Tuning a nanobody against T cell receptor alpha variable 39

The target is T cell receptor alpha variable 39, a mammalian variable segment of the receptor's alpha chain. The site is a face of strands and neighbouring loops, where aromatic and aliphatic side chains lie among polar and charged ones.

Target sequence: MKKLLAMILWLQLDRLSGELKVEQNPLFLSMQEGKNYTIYCNYSTTSDRLYWYRQDPGKSLESLFVLLSNGAVKQEGRLMASLDTKARLSTLHITAAVHDLSATYFCAVD

Starting nanobody (VHH): QVQLVESGGGLVQAEGSLRLSCLVSGDTSTVFFTGWYRQAPGKQREFVARIMIDGYTKYADSVRGRFTISKDNSKKTLYLQMGSLQPEDTAVYYCRLRGLSSYWGQGTQVTVSS

Structure prediction before any mutation:
């Protein structure tokens, strides 16, 4: 049984000052292959630009999804992200987890 | 460990131009953005420009249209092209790399004479 690591950090950018604040401690998620999971990103500011990033072990950080509007949905393989700007919530849904999803995932708002 | 070294500051007449450089060394595997900030005497450090890893740029209103942020990954260098400089742009300019924590350069002085 393989464990998958998902780490959620919120990076909240102040639009006027450009300051970046980390608002959540890392979350470790142990995932079993074949199971579904949902990772939540609750943010506290008005934003119209939400990023999901992925960093594989030993690799550089990469942009995974950029969500730009209320109700946006984007999918890449087994990963699907959604954005609800009224609830200030984005979700990253993992369908039928596999080993190659083992990575660090970050959520950031701009 | 990440190190940032700014260069390119100096004295320039109003309406002139300068190009600042920031040489980045060390482990840059986890970077959300890089950017430029400035601090005038007696003022708080303020945001000037940033560039996200996907290339999206953002500028302070006071510099939009006059300054351009860019990067050259092969040279590990962040740039700030400053045009139409005014005396109000006089400050120490700092580059910043934001990963899980922030790294700052030592700053480079820009002085704009009228």
């Amino acid at each position: 049984m393989k464990k998958l690591l998902a780490m959620i950090l919120w990076l909240q950018l102040d639009r006027l000052s450009g300051e970046l604040k980390v608002e959540q401690n890392p979350l470790f998620l142990s995932m079993q292959e074949g199971k579904n999971y949902t990772i939540y990103c609750n943010y506290s500011t008005t934003s119209d630009r939400l990023y999901w990033y992925r960093q594989d072990p030993g690799k550089s950080l990469e942009s995974l999804f950029v969500l730009l509007s209320n109700g946006a949905v984007k999918q890449e393989g087994r990963l699907m992200a959604s954005l609800d700007t009224k609830a200030r919530l984005s979700t990253l849904h993992i369908t039928a987890a596999v080993h190659d999803l083992s990575a660090t995932y970050f959520c950031a708002v701009d | 460990q990440v190190q940032l070294v700014e260069s390119g500051g100096g004295l320039v007449q109003a309406e002139g131009s300068l190009r600042l450089s920031c040489l980045v060394s060390g482990d840059t595997s986890t970077v959300f953005f890089t950017g430029w900030y400035r601090q005038a005497p007696g003022k708080q450090r303020e945001f000037v420009a940033r560039i996200m890893i996907d290339g999206y740029t953002k500028y302070a209103d006071s510099v939009r249209g006059r300054f351009t942020i860019s990067k050259d990954n092969s040279k590990k260098t962040l740039y700030l092209q400053m045009g139409s400089l005014q005396p109000e742009d006089t400050a120490v300019y700092y580059c910043r790399l934001r990963g899980l924590s922030s790294y700052w350069g030592q700053g480079t002085q820009v002085t704009v004479s009228s």

All structures and outcomes here come from computation, and none was measured in an experiment. Residues are numbered sequentially along each chain, not by an antibody scheme. Each mutant makes one edit to the running best, which is initially the starting nanobody.

1. The binder's Arg96, in the CDR3 loop, only grazes target Gly18 and Glu19. Should Arg96Asn be considered a downgrade from the running best? Yes, it is a predicted downgrade. Asparagine finds no lasting contact, and binder Met52 loses its packing against target Leu13, so the arginine may support the interface indirectly.

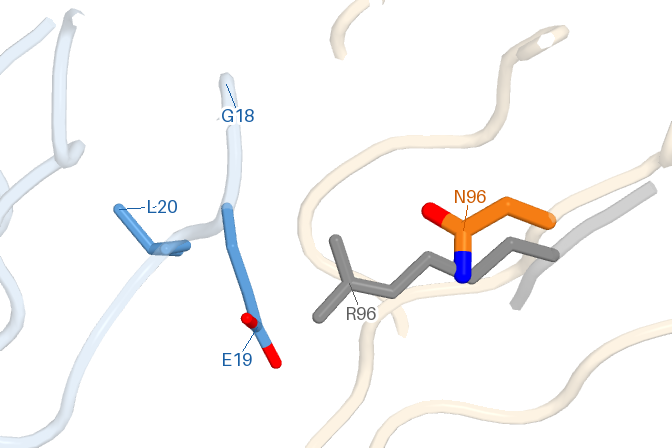
Arg96Asn near target Gly18, Glu19 and Leu20, with the old side chain gray, the new one orange and target residues blue. These views use one predicted model apiece and draw its polar contacts as dashes; the text follows the consensus of the predictions, so the two can differ.

2. In CDR1, Phe32 nestles against target Leu11, Tyr53, Leu61 and Phe106. Is the interaction likely to be reinforced by Phe32Arg? No, it is predicted to be severely undermined. The mutant cannot be placed reliably on the target, probably because a charged group suits this hydrophobic patch poorly.

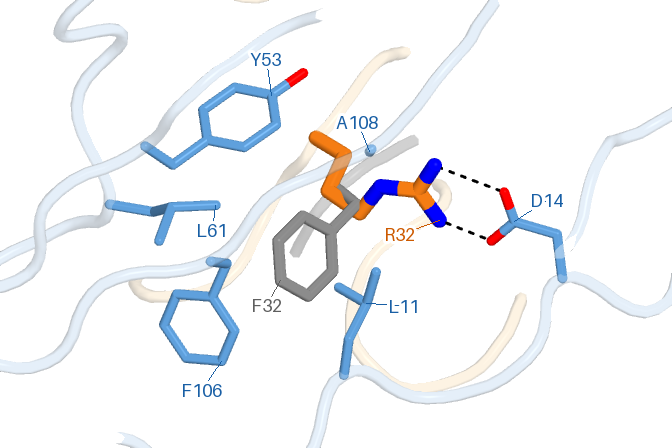
Phe32Arg with target Leu11, Tyr53, Leu61 and Phe106.

3. Asp54, in CDR2, brushes target Arg49, Tyr51, Ser63 and Val66. True or false: Asp54Pro would outperform the running best? True, it is predicted to bind better, and it becomes the running best. Proline packs against target Tyr51, Ser63 and Val66. Binder Ile53 gains a backbone hydrogen bond to target Tyr53, and binder Tyr56 reaches target Val66 and Leu68. The compact, rigid ring may settle the loop against the strands, outweighing the lost contacts of binder Arg50 with target Asp110, a salt bridge, and of binder Ile53 with target Leu61.

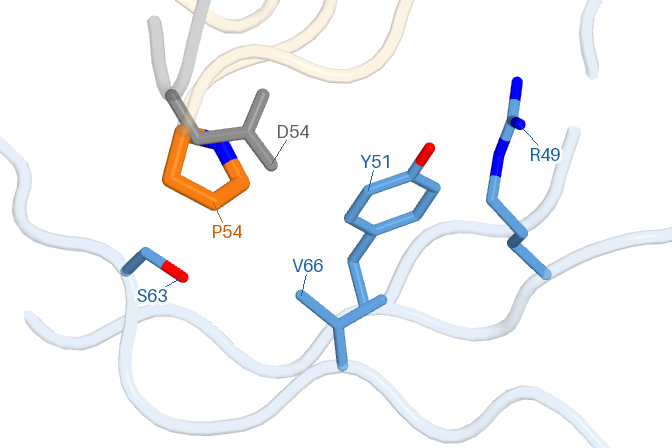
Asp54Pro with target Arg49, Tyr51, Ser63 and Val66.

4. Binder Phe32 still rests on target Leu11, Tyr53, Leu61 and Phe106. Is Phe32Leu likely to gain or lose affinity? It is expected to lose a great deal. Leucine keeps the other partners but misses Phe106, and binder Thr30 loses its hydrogen bond to target Gln55. Hydrophobicity alone seems insufficient without the ring's shape and reach.

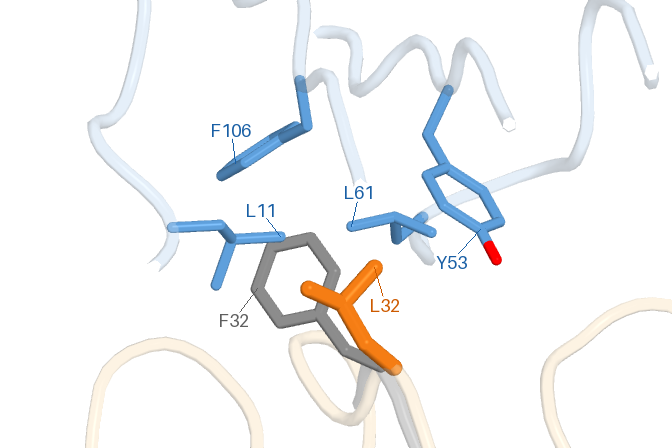
Phe32Leu with target Leu11, Tyr53, Leu61 and Phe106.

5. Arg50, in CDR2, lies against target Leu13. Which direction does binding move with Arg50Phe? Sharply downward, in the prediction. No dependable arrangement of the complex emerges. A stiff aromatic ring may be a poor substitute for a flexible, charged chain here.

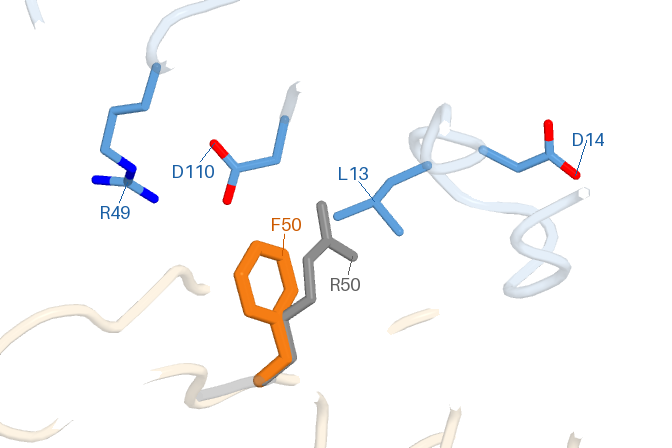
Arg50Phe, overlaid on the earlier design's pose, with target Leu13, Asp14, Arg49 and Asp110.

6. Leu100, in CDR3, leans on target Phe106. If the binder carried Leu100Val, would its binding get stronger? No, it is predicted to weaken instead. Valine makes no stable contact with the target, probably because it is too short to reach the ring.

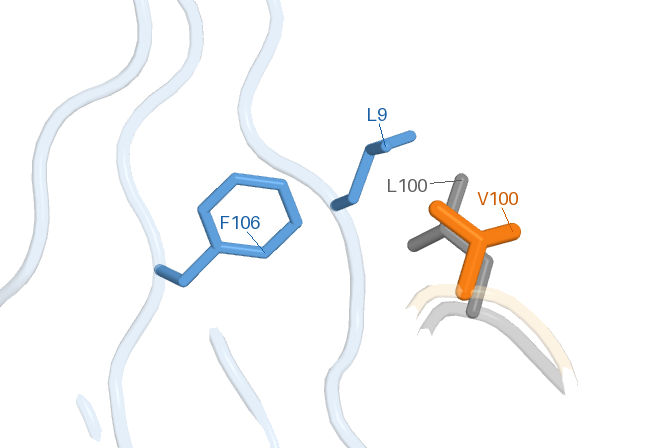
Leu100Val with target Leu9 and Phe106.

7. Binder Pro54 sits against target Tyr51, Ser63 and Val66. Should Pro54Ser count as a downgrade? Yes, the computed downgrade is large. Serine only skims those residues. The backbone hydrogen bond from binder Ile53 to target Tyr53 disappears, as does a salt bridge from binder Lys58 to target Asp48, although binder Arg50 regains its bridge to target Asp110. This supports the idea that proline both fills the spot and shapes the loop.

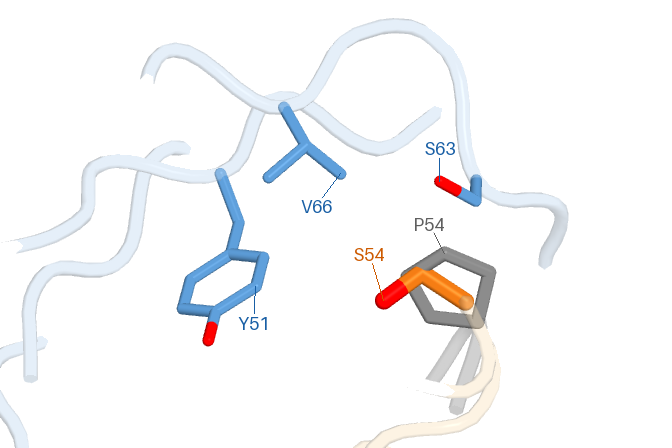
Pro54Ser with target Tyr51, Ser63 and Val66.

8. The binder's Ile53, in CDR2, packs against the target's Tyr53 and hydrogen-bonds to it through the backbone. True or false: Ile53Val would outperform the running best? True, according to the prediction, and the edit is carried forward alongside Asp54Pro. Valine keeps both interactions, while binder Phe32 parts from target Leu11 and binder Phe33 from target Leu13. These contacts do not explain the gain.

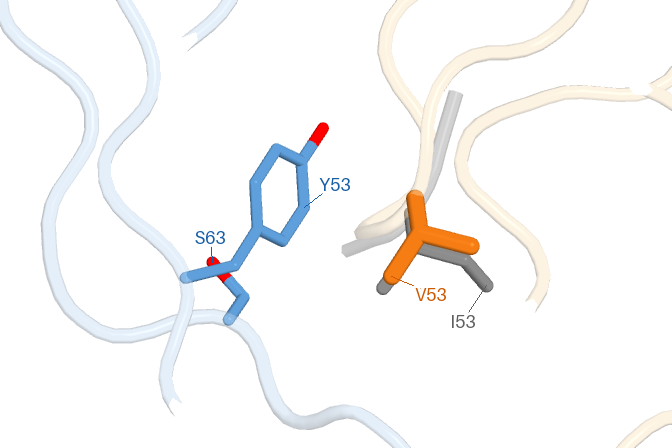
Ile53Val with target Tyr53 and Ser63.

9. In the new running best, Pro54 still meets target Tyr51, Ser63 and Val66. Is Pro54Leu likely to gain or lose affinity? A heavy loss is predicted, and the mutant has no trustworthy placement. Leucine is nonpolar too, but its extra bulk and freer backbone probably spoil the fit.

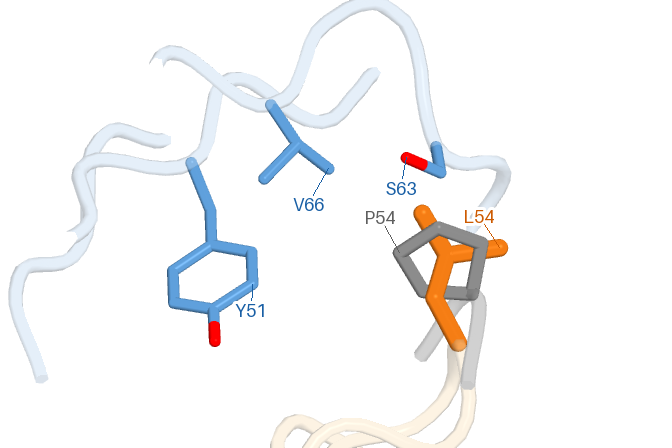
Pro54Leu with target Tyr51, Ser63 and Val66.

10. Ser29, in CDR1, uses its backbone to hydrogen-bond with target Gln55 and the backbone of target Leu61. Is the interaction likely to be reinforced by Ser29Gln? No, the modelled strength is left about as it is. Glutamine keeps the Leu61 bond, trades the Gln55 bond for one to the backbone of target Gly58, and touches target Ser60. The changes appear to cancel.

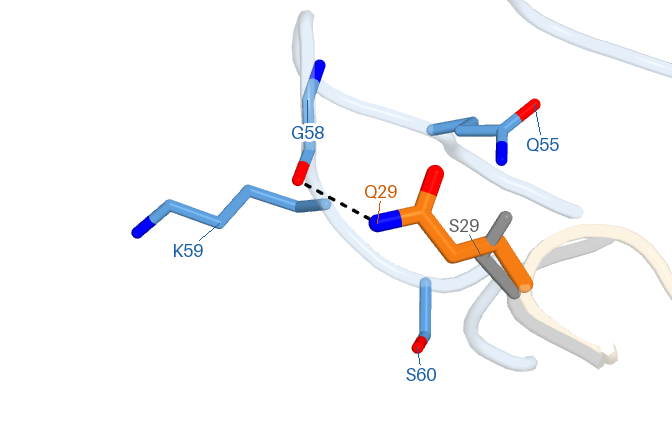
Ser29Gln with target Gln55, Gly58, Lys59 and Ser60.

11. Binder Arg50 now makes only glancing contact with target Asp110. Which way does binding move with Arg50Tyr? Predicted binding falls steeply, and no convincing complex forms in the model. Both aromatic replacements fare badly, which suggests that arginine's charge or flexibility matters more than its sparse contacts imply.

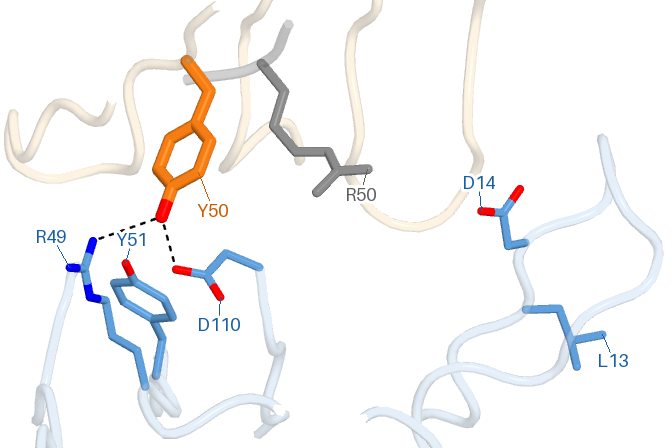
Arg50Tyr with target Leu13, Asp14, Arg49, Tyr51 and Asp110.

12. Phe33, in CDR1, no longer has a consistent partner on the target. If the binder carried Phe33Leu, would binding get stronger? No, it is expected to weaken. Leucine finds no partner either. Despite some new packing elsewhere in CDR1, binder Thr30 loses its bond to target Gln55 and binder Leu100 leaves target Phe106. The ring may help position the surrounding loops.

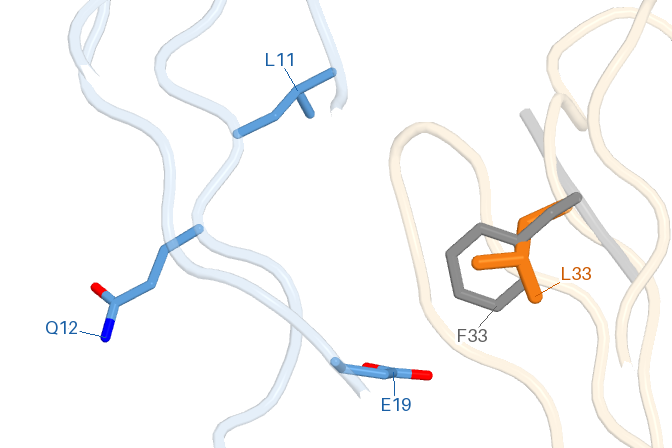
Phe33Leu with target Leu11, Gln12 and Glu19.

13. Binder Pro54 occupies the spot beside target Tyr51, Ser63 and Val66. Should Pro54Phe be considered a downgrade? Yes, a major one is predicted. The binder shifts, and phenylalanine lands on target Tyr53, Leu61, Glu62 and Ser63. Backbone hydrogen bonds from binder Ser29 to target Leu61 and from binder Val53 to target Tyr53 break. The large ring apparently fits only by displacing the binder.

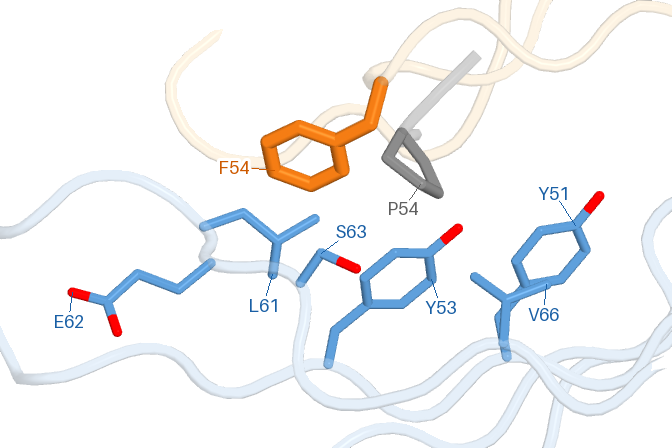
Pro54Phe with target Tyr51, Tyr53, Leu61, Glu62, Ser63 and Val66.

14. Arg98, in CDR3, hydrogen-bonds to target Gln12. Is Arg98Ser likely to reinforce the interaction? No, it greatly undermines the modelled binding. Serine has no steady hold on the target, and the bond from binder Thr30 to target Gln55 also goes. The short side chain probably cannot span the gap to Gln12.

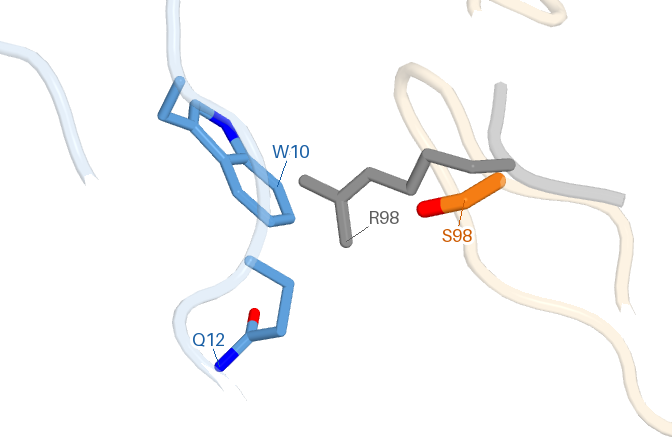
Arg98Ser with target Trp10 and Gln12.

15. The running best thus retains Arg98 and its bond to target Gln12. True or false: Arg98Thr would bind better? False, it is predicted to underperform by a wide margin. Threonine also loses touch with the target, and binder Thr30 again lets go of target Gln55. A small hydroxyl side chain seems unable to replace arginine's length or charge.

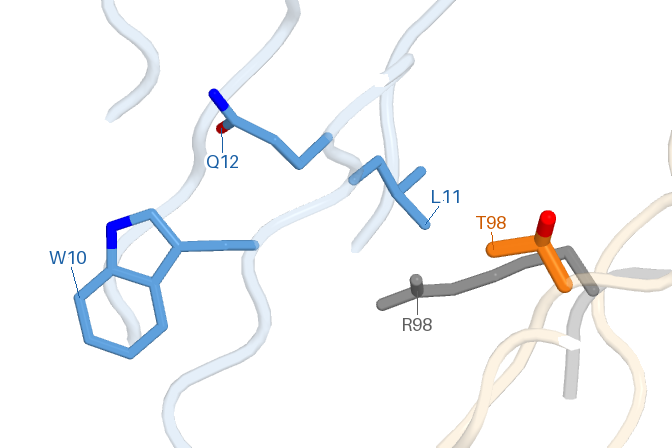
Arg98Thr with target Trp10, Leu11 and Gln12.

16. Binder Ser29 holds target Gln55 and Leu61 through its backbone. Is Ser29Asn likely to gain or lose affinity? Likely neither, as predicted affinity roughly holds. Asparagine keeps both bonds and adds packing and a hydrogen bond with target Ser60. The new bond may do little more than replace one with water.

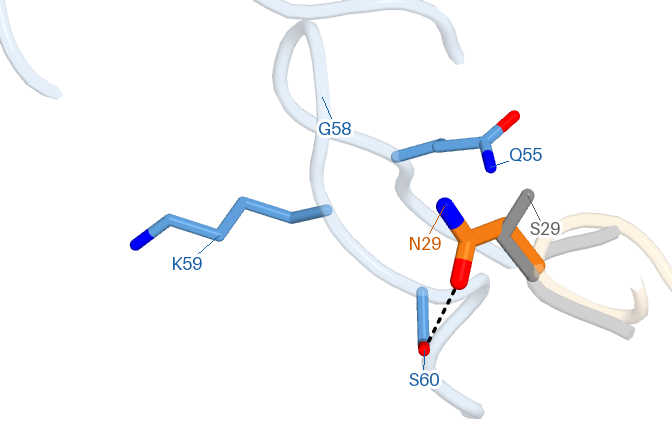
Ser29Asn with target Gln55, Gly58, Lys59 and Ser60.

17. Binder Phe32 is tucked against target Tyr53, Leu61 and Phe106. Which direction does binding move with Phe32Tyr? Far downward, as computed. Tyrosine keeps those partners and adds target Ala108, but binder Thr30 loses target Gln55 and binder Leu100 loses target Phe106. Accommodating the hydroxyl in a nonpolar patch may disturb these nearby contacts.

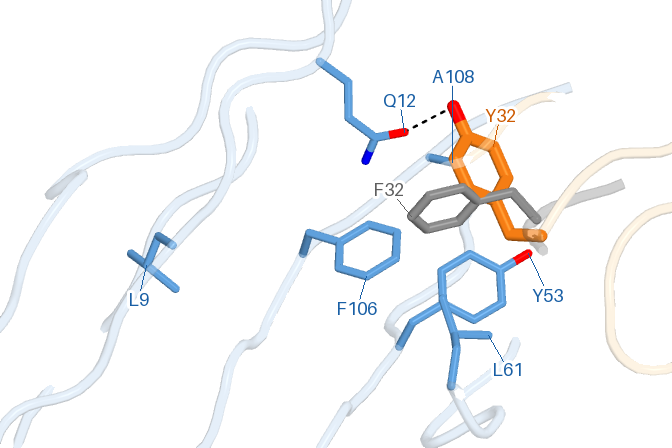
Phe32Tyr with target Tyr53, Leu61, Phe106 and Ala108.

18. Phe32 remains in the binder, against target Tyr53, Leu61 and Phe106. Would Phe32Ser make binding stronger? No, it is predicted to become much weaker. The mutant's position on the target is uncertain, and small, polar serine presumably leaves the hydrophobic patch unfilled.

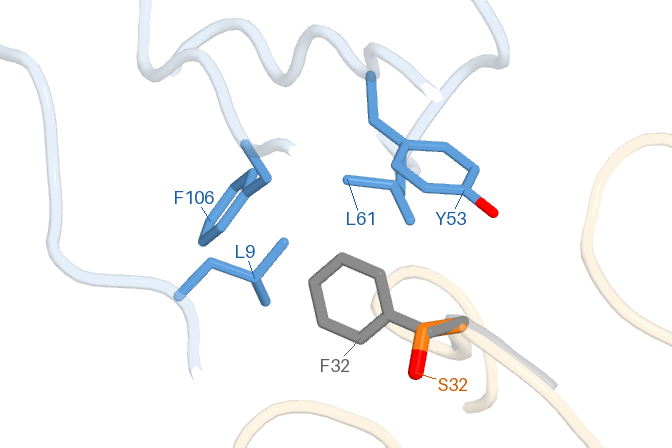
Phe32Ser, overlaid on the earlier design's pose, with target Leu9, Tyr53, Leu61 and Phe106.

The overall best design carries Asp54Pro and Ile53Val. It is predicted to bind far better than the start, and its interface is modelled with confidence.

Final sequence: QVQLVESGGGLVQAEGSLRLSCLVSGDTSTVFFTGWYRQAPGKQREFVARIMVPGYTKYADSVRGRFTISKDNSKKTLYLQMGSLQPEDTAVYYCRLRGLSSYWGQGTQVTVSS

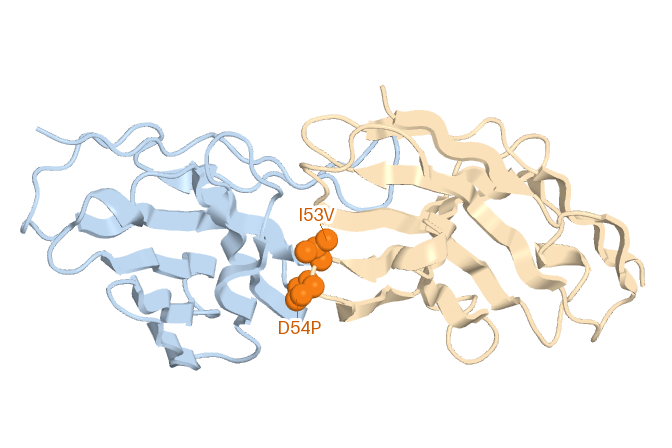
The whole final complex, with the target pale blue, the binder pale orange and the side chains that differ from the start as orange spheres.

Against this target, the predictions favor a binder with closely fitted nonpolar side chains. In CDR1 they favor phenylalanine at position 32, against target Tyr53, Leu61 and Phe106. In CDR2 they favor proline at 54, against target Tyr51, Ser63 and Val66, with valine at 53 keeping a backbone hydrogen bond to target Tyr53. In CDR3 they favor reach, with arginine at 98 for target Gln12 and leucine at 100 for target Phe106. Binder Thr30, Met52 and Tyr56 also line the interface, though no mutant tests them, while position 29 accepts serine, asparagine or glutamine about equally.

The predictions argue against smaller or more polar residues at binder position 32, polar or bulky ones at 54, aromatic rings at 50, and shorter side chains at 98 and 100. They also favor keeping the binder's Phe33, Arg50 and Arg96, since a residue with little direct contact can still be costly to replace.